The target is a CdiI immunity protein domain-containing protein from Streptosporangiaceae, possibly a single domain of it.

Target sequence: MADLHEMFDWLEEFGPFYDVSCVTFVRSLSPAEALVRLGADSGAITGVTFEELQERTMACFDSDAMRTGYVGALETDGWSVLIQLWTGSIGADFSLLRRLSQKTEVVSIDRNLHATDHFVYAADGELVTWFDLLGPDARGGNEPDRLVDMMRKVGLEPDLNEDGPDVDAGFPRAFALARKITGFPFSKEMLDMRLLGAVVNSG

Starting minibinder, 85 residues: MDLKIAESALVDAFEAAFQASPDGRLSREEVDEIFDELFEENDFSEDERAWLESVRARGPFGSPSDFFAALFEGLREAREERRRR

Structure prediction before any mutation:
């Protein structure tokens, strides 16, 4: 029987996401609405390809000494998917995640430049649960055990602490967990869709 | 091989340096100083030092995009090394 995380193994082999990335799923908001909630100027949102997202992200870093970032957004199955390459600022900003989750729900999977990997689930303005992928037992949030049964199903062992062995295939398993919440798999083929892109301030 | 400490230290140092630079750029001498300080202030393992030197060799790091190109090549090589085990 195939493991639930195997469809996400491409994320470990596809440089932009494997290097540093933050993928955030927001229910019910359109891509443009989600970008504006992140602080984008609605008049500056443009259509981009995934290749252009990569290029604009690097150009954005150079033009403002890494003070701003570039965010791509696509829509599928009633969710907007926000994509940051080579930074993970959304997933590290708990105030932003709370605001983004107002009257809806948000999942964020962050692999950032500071060698931290997080899974965050927020809903209705609250952080429900979050954890480091290397120590899933140390959960934060107002319902830290909400996802424990799903975590077991995808192989993110909820009792594994950071002093134990590393979680095998943790990054793919985090996306498998996100799929259990969103109902769709984040796939490489989605990157061929038309995206919206915008500059956002880091902070 | 766990490079997370070396990766974090490297990124923190260059992010701070680029943000402190008046034009967002670094000279070769400034880059060399950053690496010298990293090695002086941290007790890196042999594997960490070798990796940091491999990233340094990919210079120049005059801009953030130059730095990221070098960093990500180093990360990809480390990933490939782990997969061959």

The target's site combines hydrophobic side chains, including Met58, Phe61, Met66, Trp86 and Leu113, with the acidic Asp19 and Asp62. The binder initially meets it with helices 1 and 4. All structures and binding effects described here are computed, not measured. Each round makes substitutions in the best binder so far, called the reference.

## Round 1

E7I, S65K and R79V come together. Binder Glu7 grazes target Leu113 and Ala115, Ser65 hydrogen-bonds to target Asp62, and Arg79 rests on target Tyr18. The predicted loss is large. No reliable pose emerges, so the cause cannot be traced to one substitution.

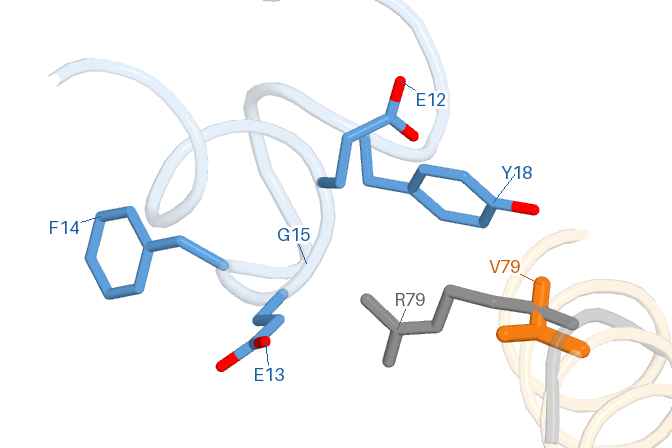
R79V overlaid on the earlier pose near target Tyr18, with the old side chain gray, the new one orange and target residues blue. The close-ups each come from a single predicted structure, whose polar contacts are dashed; the text goes by what most predictions agree on, which may be fewer bonds.

## Round 2

E46D alters helix 3, outside the interface, while F72V shrinks a helix 4 residue touching target Asp19, Val20, Trp86 and Leu113. The variant is predicted to bind more tightly and becomes the reference. Val72 still meets target Asp19 and Trp86, and binder Phe68 now reaches that tryptophan too. Less bulk may let the helix settle better.

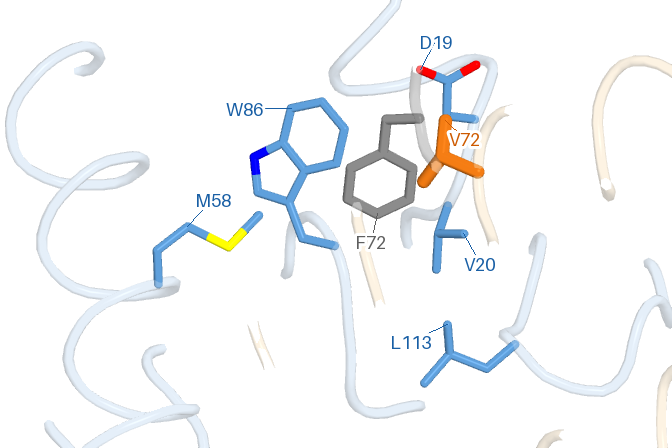
F72V among target Asp19, Val20, Trp86 and Leu113.

## Round 3

S65L replaces the serine that touches target Met58 and hydrogen-bonds to target Asp62. The predicted effect is strongly negative, with no dependable pose. Leucine lacks the hydroxyl and is probably too large here.

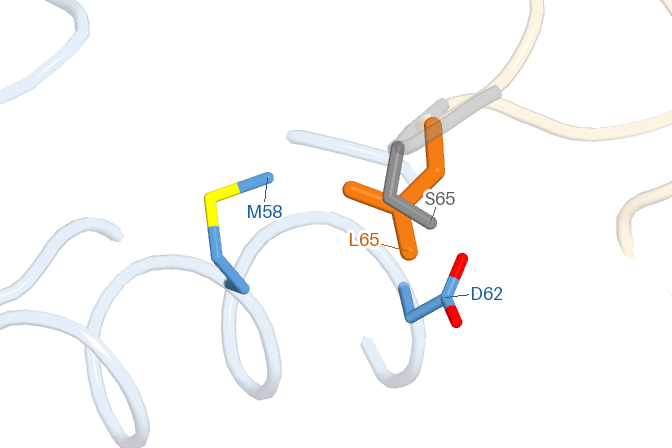
S65L beside target Met58 and Asp62.

## Round 4

R85T changes the binder's last residue, which has no lasting target contact. Predicted binding is essentially unchanged, and the reference stays. Threonine finds no partner either, which likely explains the indifference.

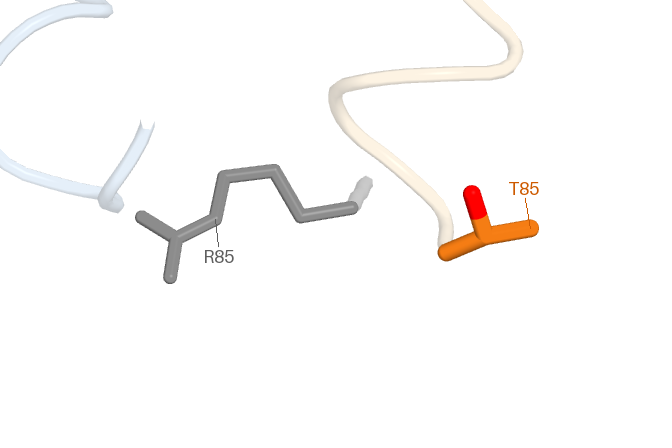
R85T, with the old binder overlaid on the new pose and no target residue nearby.

## Round 5

A20Q, S65T and L71V alter a noncontacting alanine, the serine bonded to target Asp62, and a leucine grazing target Leu113. The result is a predicted loss. Thr65 keeps the serine's bonds and adds one to the backbone of target Met58, while Val71 meets target Leu113. These contacts do not explain the loss.

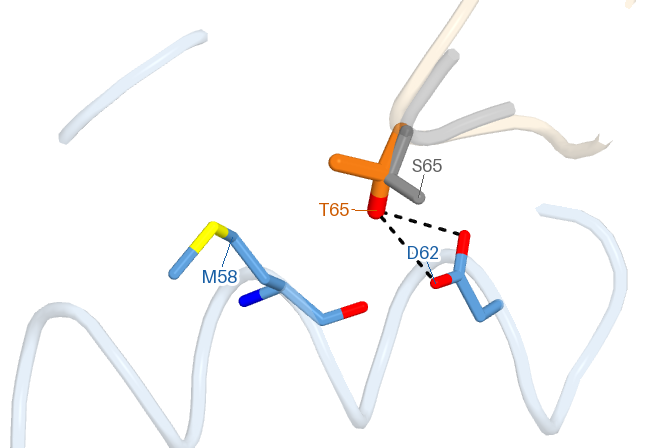
S65T beside target Met58 and Asp62.

## Round 6

This round combines D2N, F68Q and L75V. Binder Asp2 has no steady partner, Phe68 lies against target Met58, Phe61, Trp86 and Leu113, and Leu75 touches target Ala115. The predicted effect is positive, and all three carry forward.

Gln68 stays against target Phe61 and hydrogen-bonds to the backbone of target Trp86. Asn2 reaches target Thr116, and Val75 touches target Leu113 and Ala115. Glutamine may satisfy a polar backbone group within a hydrophobic patch, though its contribution is not isolated.

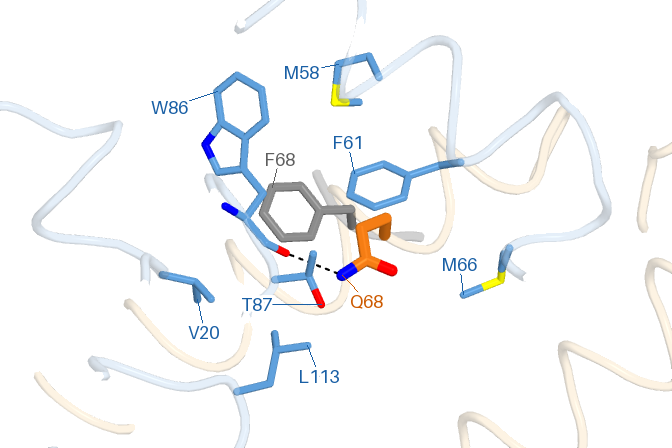
F68Q among target Met58, Phe61, Trp86 and Leu113.

## Round 7

K4E reverses the charge of a helix 1 residue resting on target His114. The variant is predicted to bind more weakly. Glu4 keeps that contact, but the binder's first three residues lose interactions, including a backbone hydrogen bond to His114. The negative charge may unsettle this terminus.

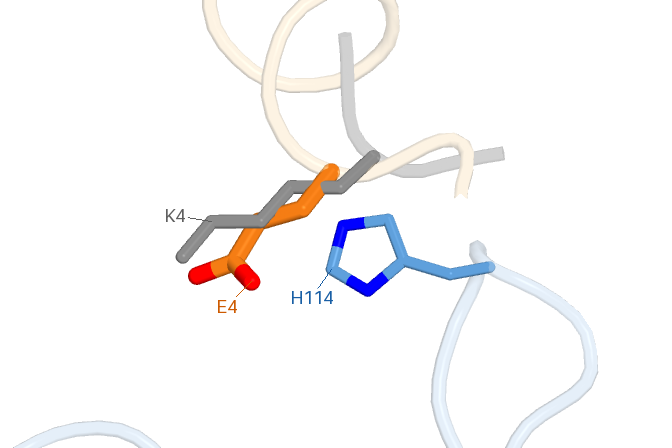
K4E beside target His114.

## Round 8

Q68R replaces the glutamine touching target Phe61 and bonded to target Trp86. A large predicted loss follows. Arginine preserves both interactions, so the cost may lie in fitting a long, charged side chain into hydrophobic surroundings.

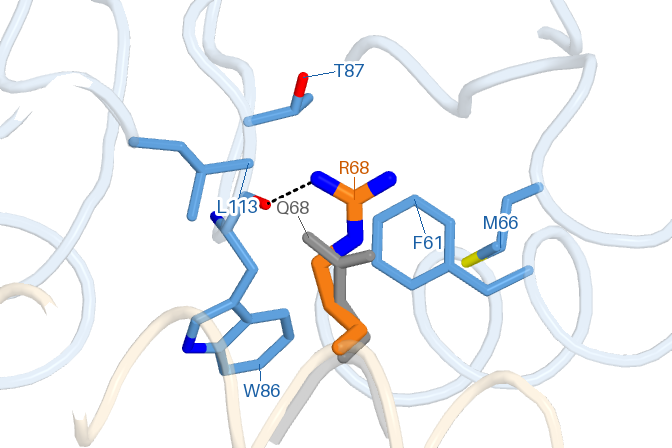
Q68R among target Phe61, Met66 and Trp86.

## Round 9

Q19K, F67Y and V72A are combined. Binder Gln19 brushes target Ala65 and Arg67, Phe67 touches target Met66, and Val72 meets target Asp19, Val20 and Trp86. Predicted binding is much weaker. Lys19 makes a backbone hydrogen bond to target Arg67 and Tyr67 keeps its partner, but Ala72 loses target Asp19 and the binder's N-terminus loses contacts. Alanine may be too small, or the tyrosine hydroxyl poorly accommodated.

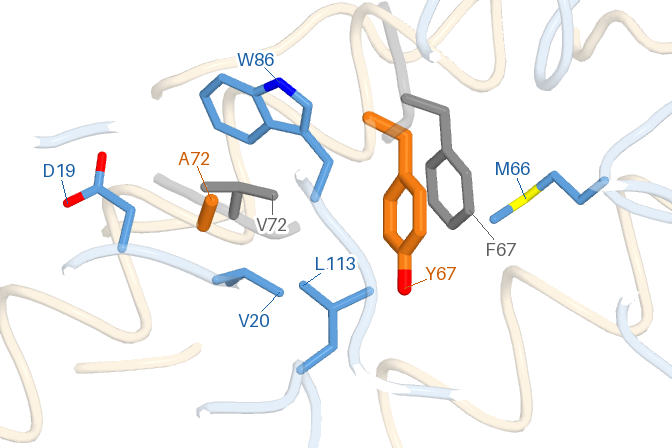
V72A and F67Y with target Asp19, Val20, Met66 and Trp86.

## Round 10

P64L, S65W and Q68G all fall in helix 4. Pro64 touches target Asp62 and Met66, Ser65 bonds to that aspartate, and Gln68 bonds to target Trp86. The predicted effect is strongly negative, and the binder cannot be placed reliably. Tryptophan may crowd position 65, while glycine may destabilize the helix.

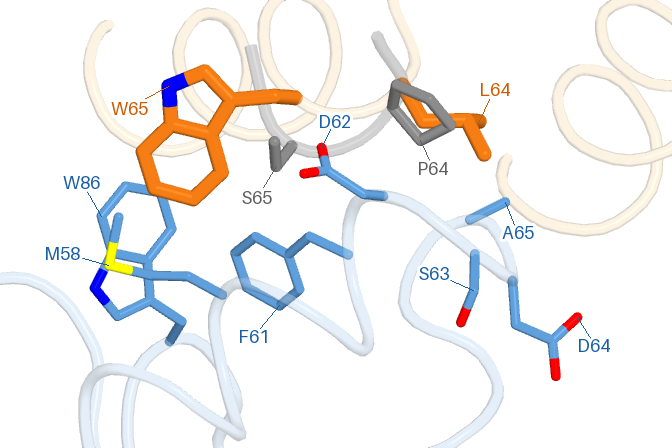
S65W and P64L near target Met58, Phe61 and Asp62.

## Round 11

K4H and P64R replace the lysine on target His114 and the proline on target Asp62 and Met66. The predicted effect is neutral, and neither is kept. His4 retains the lysine's contact, while Arg64 touches target Phe61 and makes a backbone hydrogen bond to target Asp62, perhaps compensating for the proline's packing.

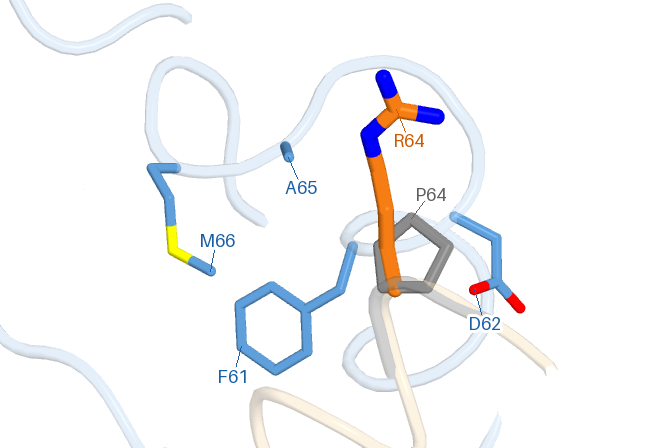
P64R near target Phe61, Asp62 and Met66.

## Round 12

K4R, L71Y and R79P come together. Binder Lys4 touches target His114, and Leu71 touches target Leu113. Arg79 forms a salt bridge with target Asp117 and bonds to the target backbone at Asp19, Asn112 and Thr116. The variant is predicted to bind far more weakly.

The pose shifts. Arg4 pairs with target Asp132 and Tyr71 bonds to the backbone of target Leu113, but Pro79 has no steady contact. Proline removes a polar network and probably distorts helix 4.

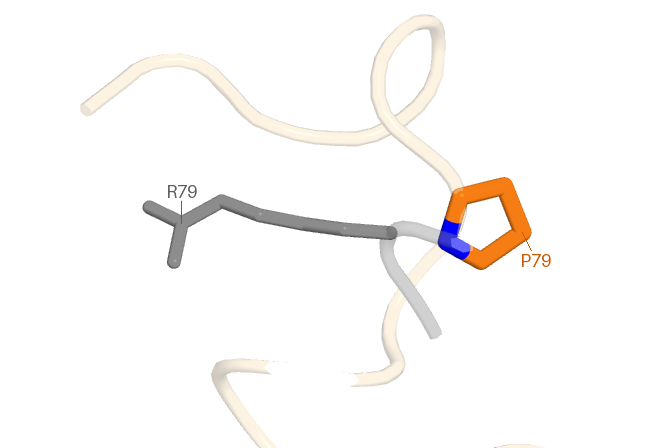
R79P, with the old binder overlaid on the new pose and no target residue nearby.

## Round 13

K4E, Q19R and R28K alter the lysine on target His114, the glutamine brushing target Ala65 and Arg67, and a noncontacting helix 2 residue. There is a predicted loss. Glu4 now only grazes the histidine, and Arg19 approaches the like charge of target Arg67. Given round 7, K4E could suffice to explain this.

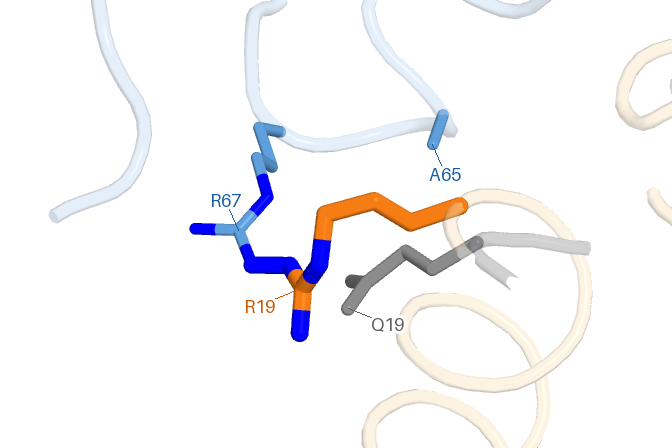
Q19R near target Ala65 and Arg67.

## Round 14

E15P, Q68V and R79D replace a glutamate skimming target residues 65 to 67, the glutamine bonded to target Trp86, and the arginine paired with target Asp117. Predicted binding holds level, and the reference stays. In a shifted pose, Pro15 meets target Met66, Val68 touches target Met58, Phe61 and Trp86, and Asp79 forms a salt bridge with target Arg111. These new interactions may offset those lost.

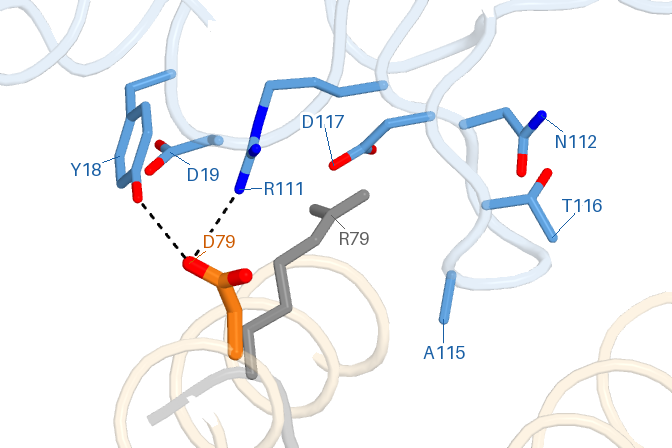
R79D near target Arg111, Asn112 and Asp117.

## Round 15

F67Y and R79F change the phenylalanine on target Met66 and the arginine bonded to target Asp117 and nearby backbone. The predicted loss is large. Tyr67 keeps its contact, and Phe79 lies against target Arg111 and Asp117 without polar bonds. Losing those bonds is a plausible cause, although F67Y also appears in round 9 and may contribute.

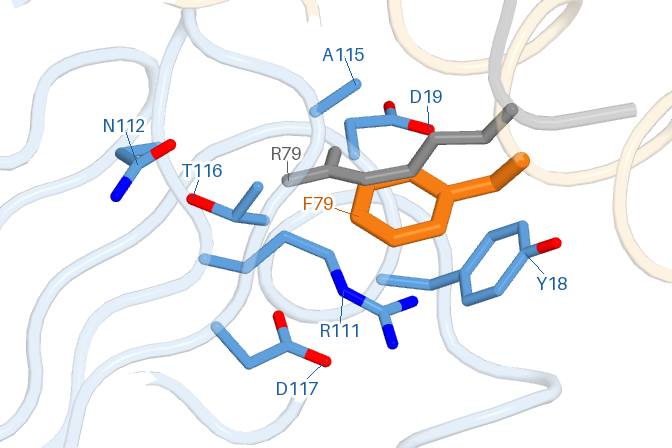
R79F near target Arg111, Thr116 and Asp117.

## Round 16

L10A shortens a helix 1 residue with no lasting target contact. It brings a predicted gain and joins the reference. Ala10 also stays off the target, but neighbouring Val11 now touches target Met66, suggesting an indirect effect on how the helix sits.

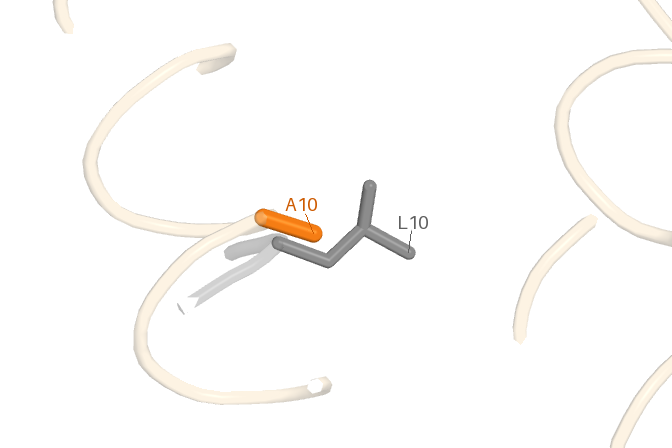
L10A, with no target residue nearby.

## Round 17

Q19R alone replaces the glutamine now resting on target Ala65. No appreciable change in binding is predicted, and glutamine stays. Arg19 forms a salt bridge with target Asp64 but lies near target Arg67, so attraction and repulsion may cancel.

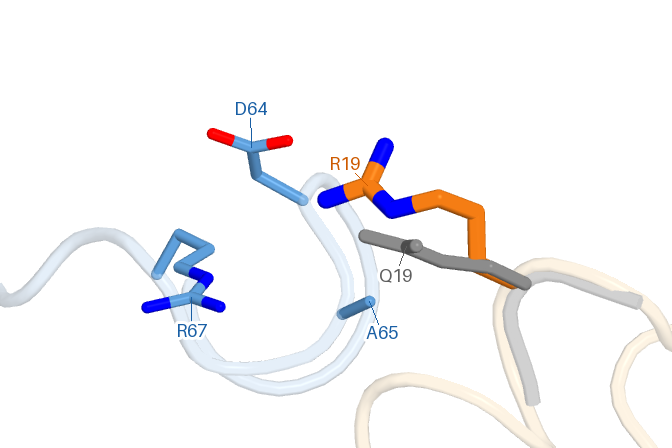
Q19R near target Asp64, Ala65 and Arg67.

## What the predictions favor

The best design carries D2N, L10A, E46D, F68Q, F72V and L75V, and is predicted to bind far more tightly than the start.

Final sequence: MNLKIAESAAVDAFEAAFQASPDGRLSREEVDEIFDELFEENDFSDDERAWLESVRARGPFGSPSDFQAALVEGVREAREERRRR

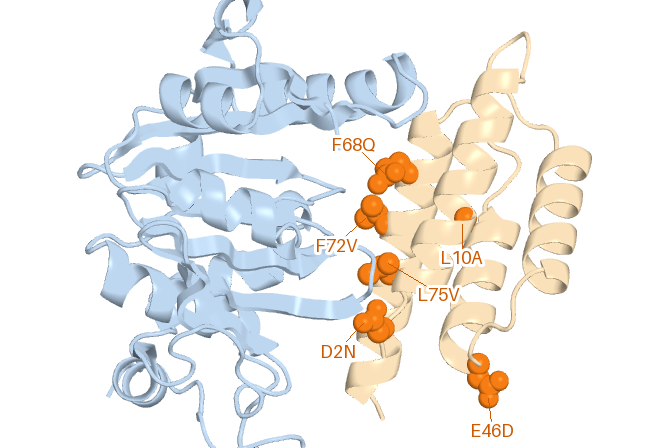
The final complex, with the target pale blue, the binder pale orange and substituted side chains as orange spheres.

Binder helix 4 carries most of the interface. The predictions favor a small hydrogen-bonding serine at 65, facing target Asp62; every variant replacing it fares worse. At 68 they favor neutral glutamine, which reaches the backbone of target Trp86, and disfavor arginine. Compact hydrophobic valines suit 72 and 75, although these and Gln68 arrive only alongside other substitutions. Position 79 appears to need a charged partner: arginine pairs with target Asp117, and aspartate, in one combination, with target Arg111.

The binder's N-terminus and helix 1 add contacts around target His114 and Met66, with alanine favored at 10 and glutamate disfavored at 4. On the less certain evidence of combined substitutions, the predictions also argue against tyrosine at 67, alanine at 72, and proline or hydrophobic side chains at 79.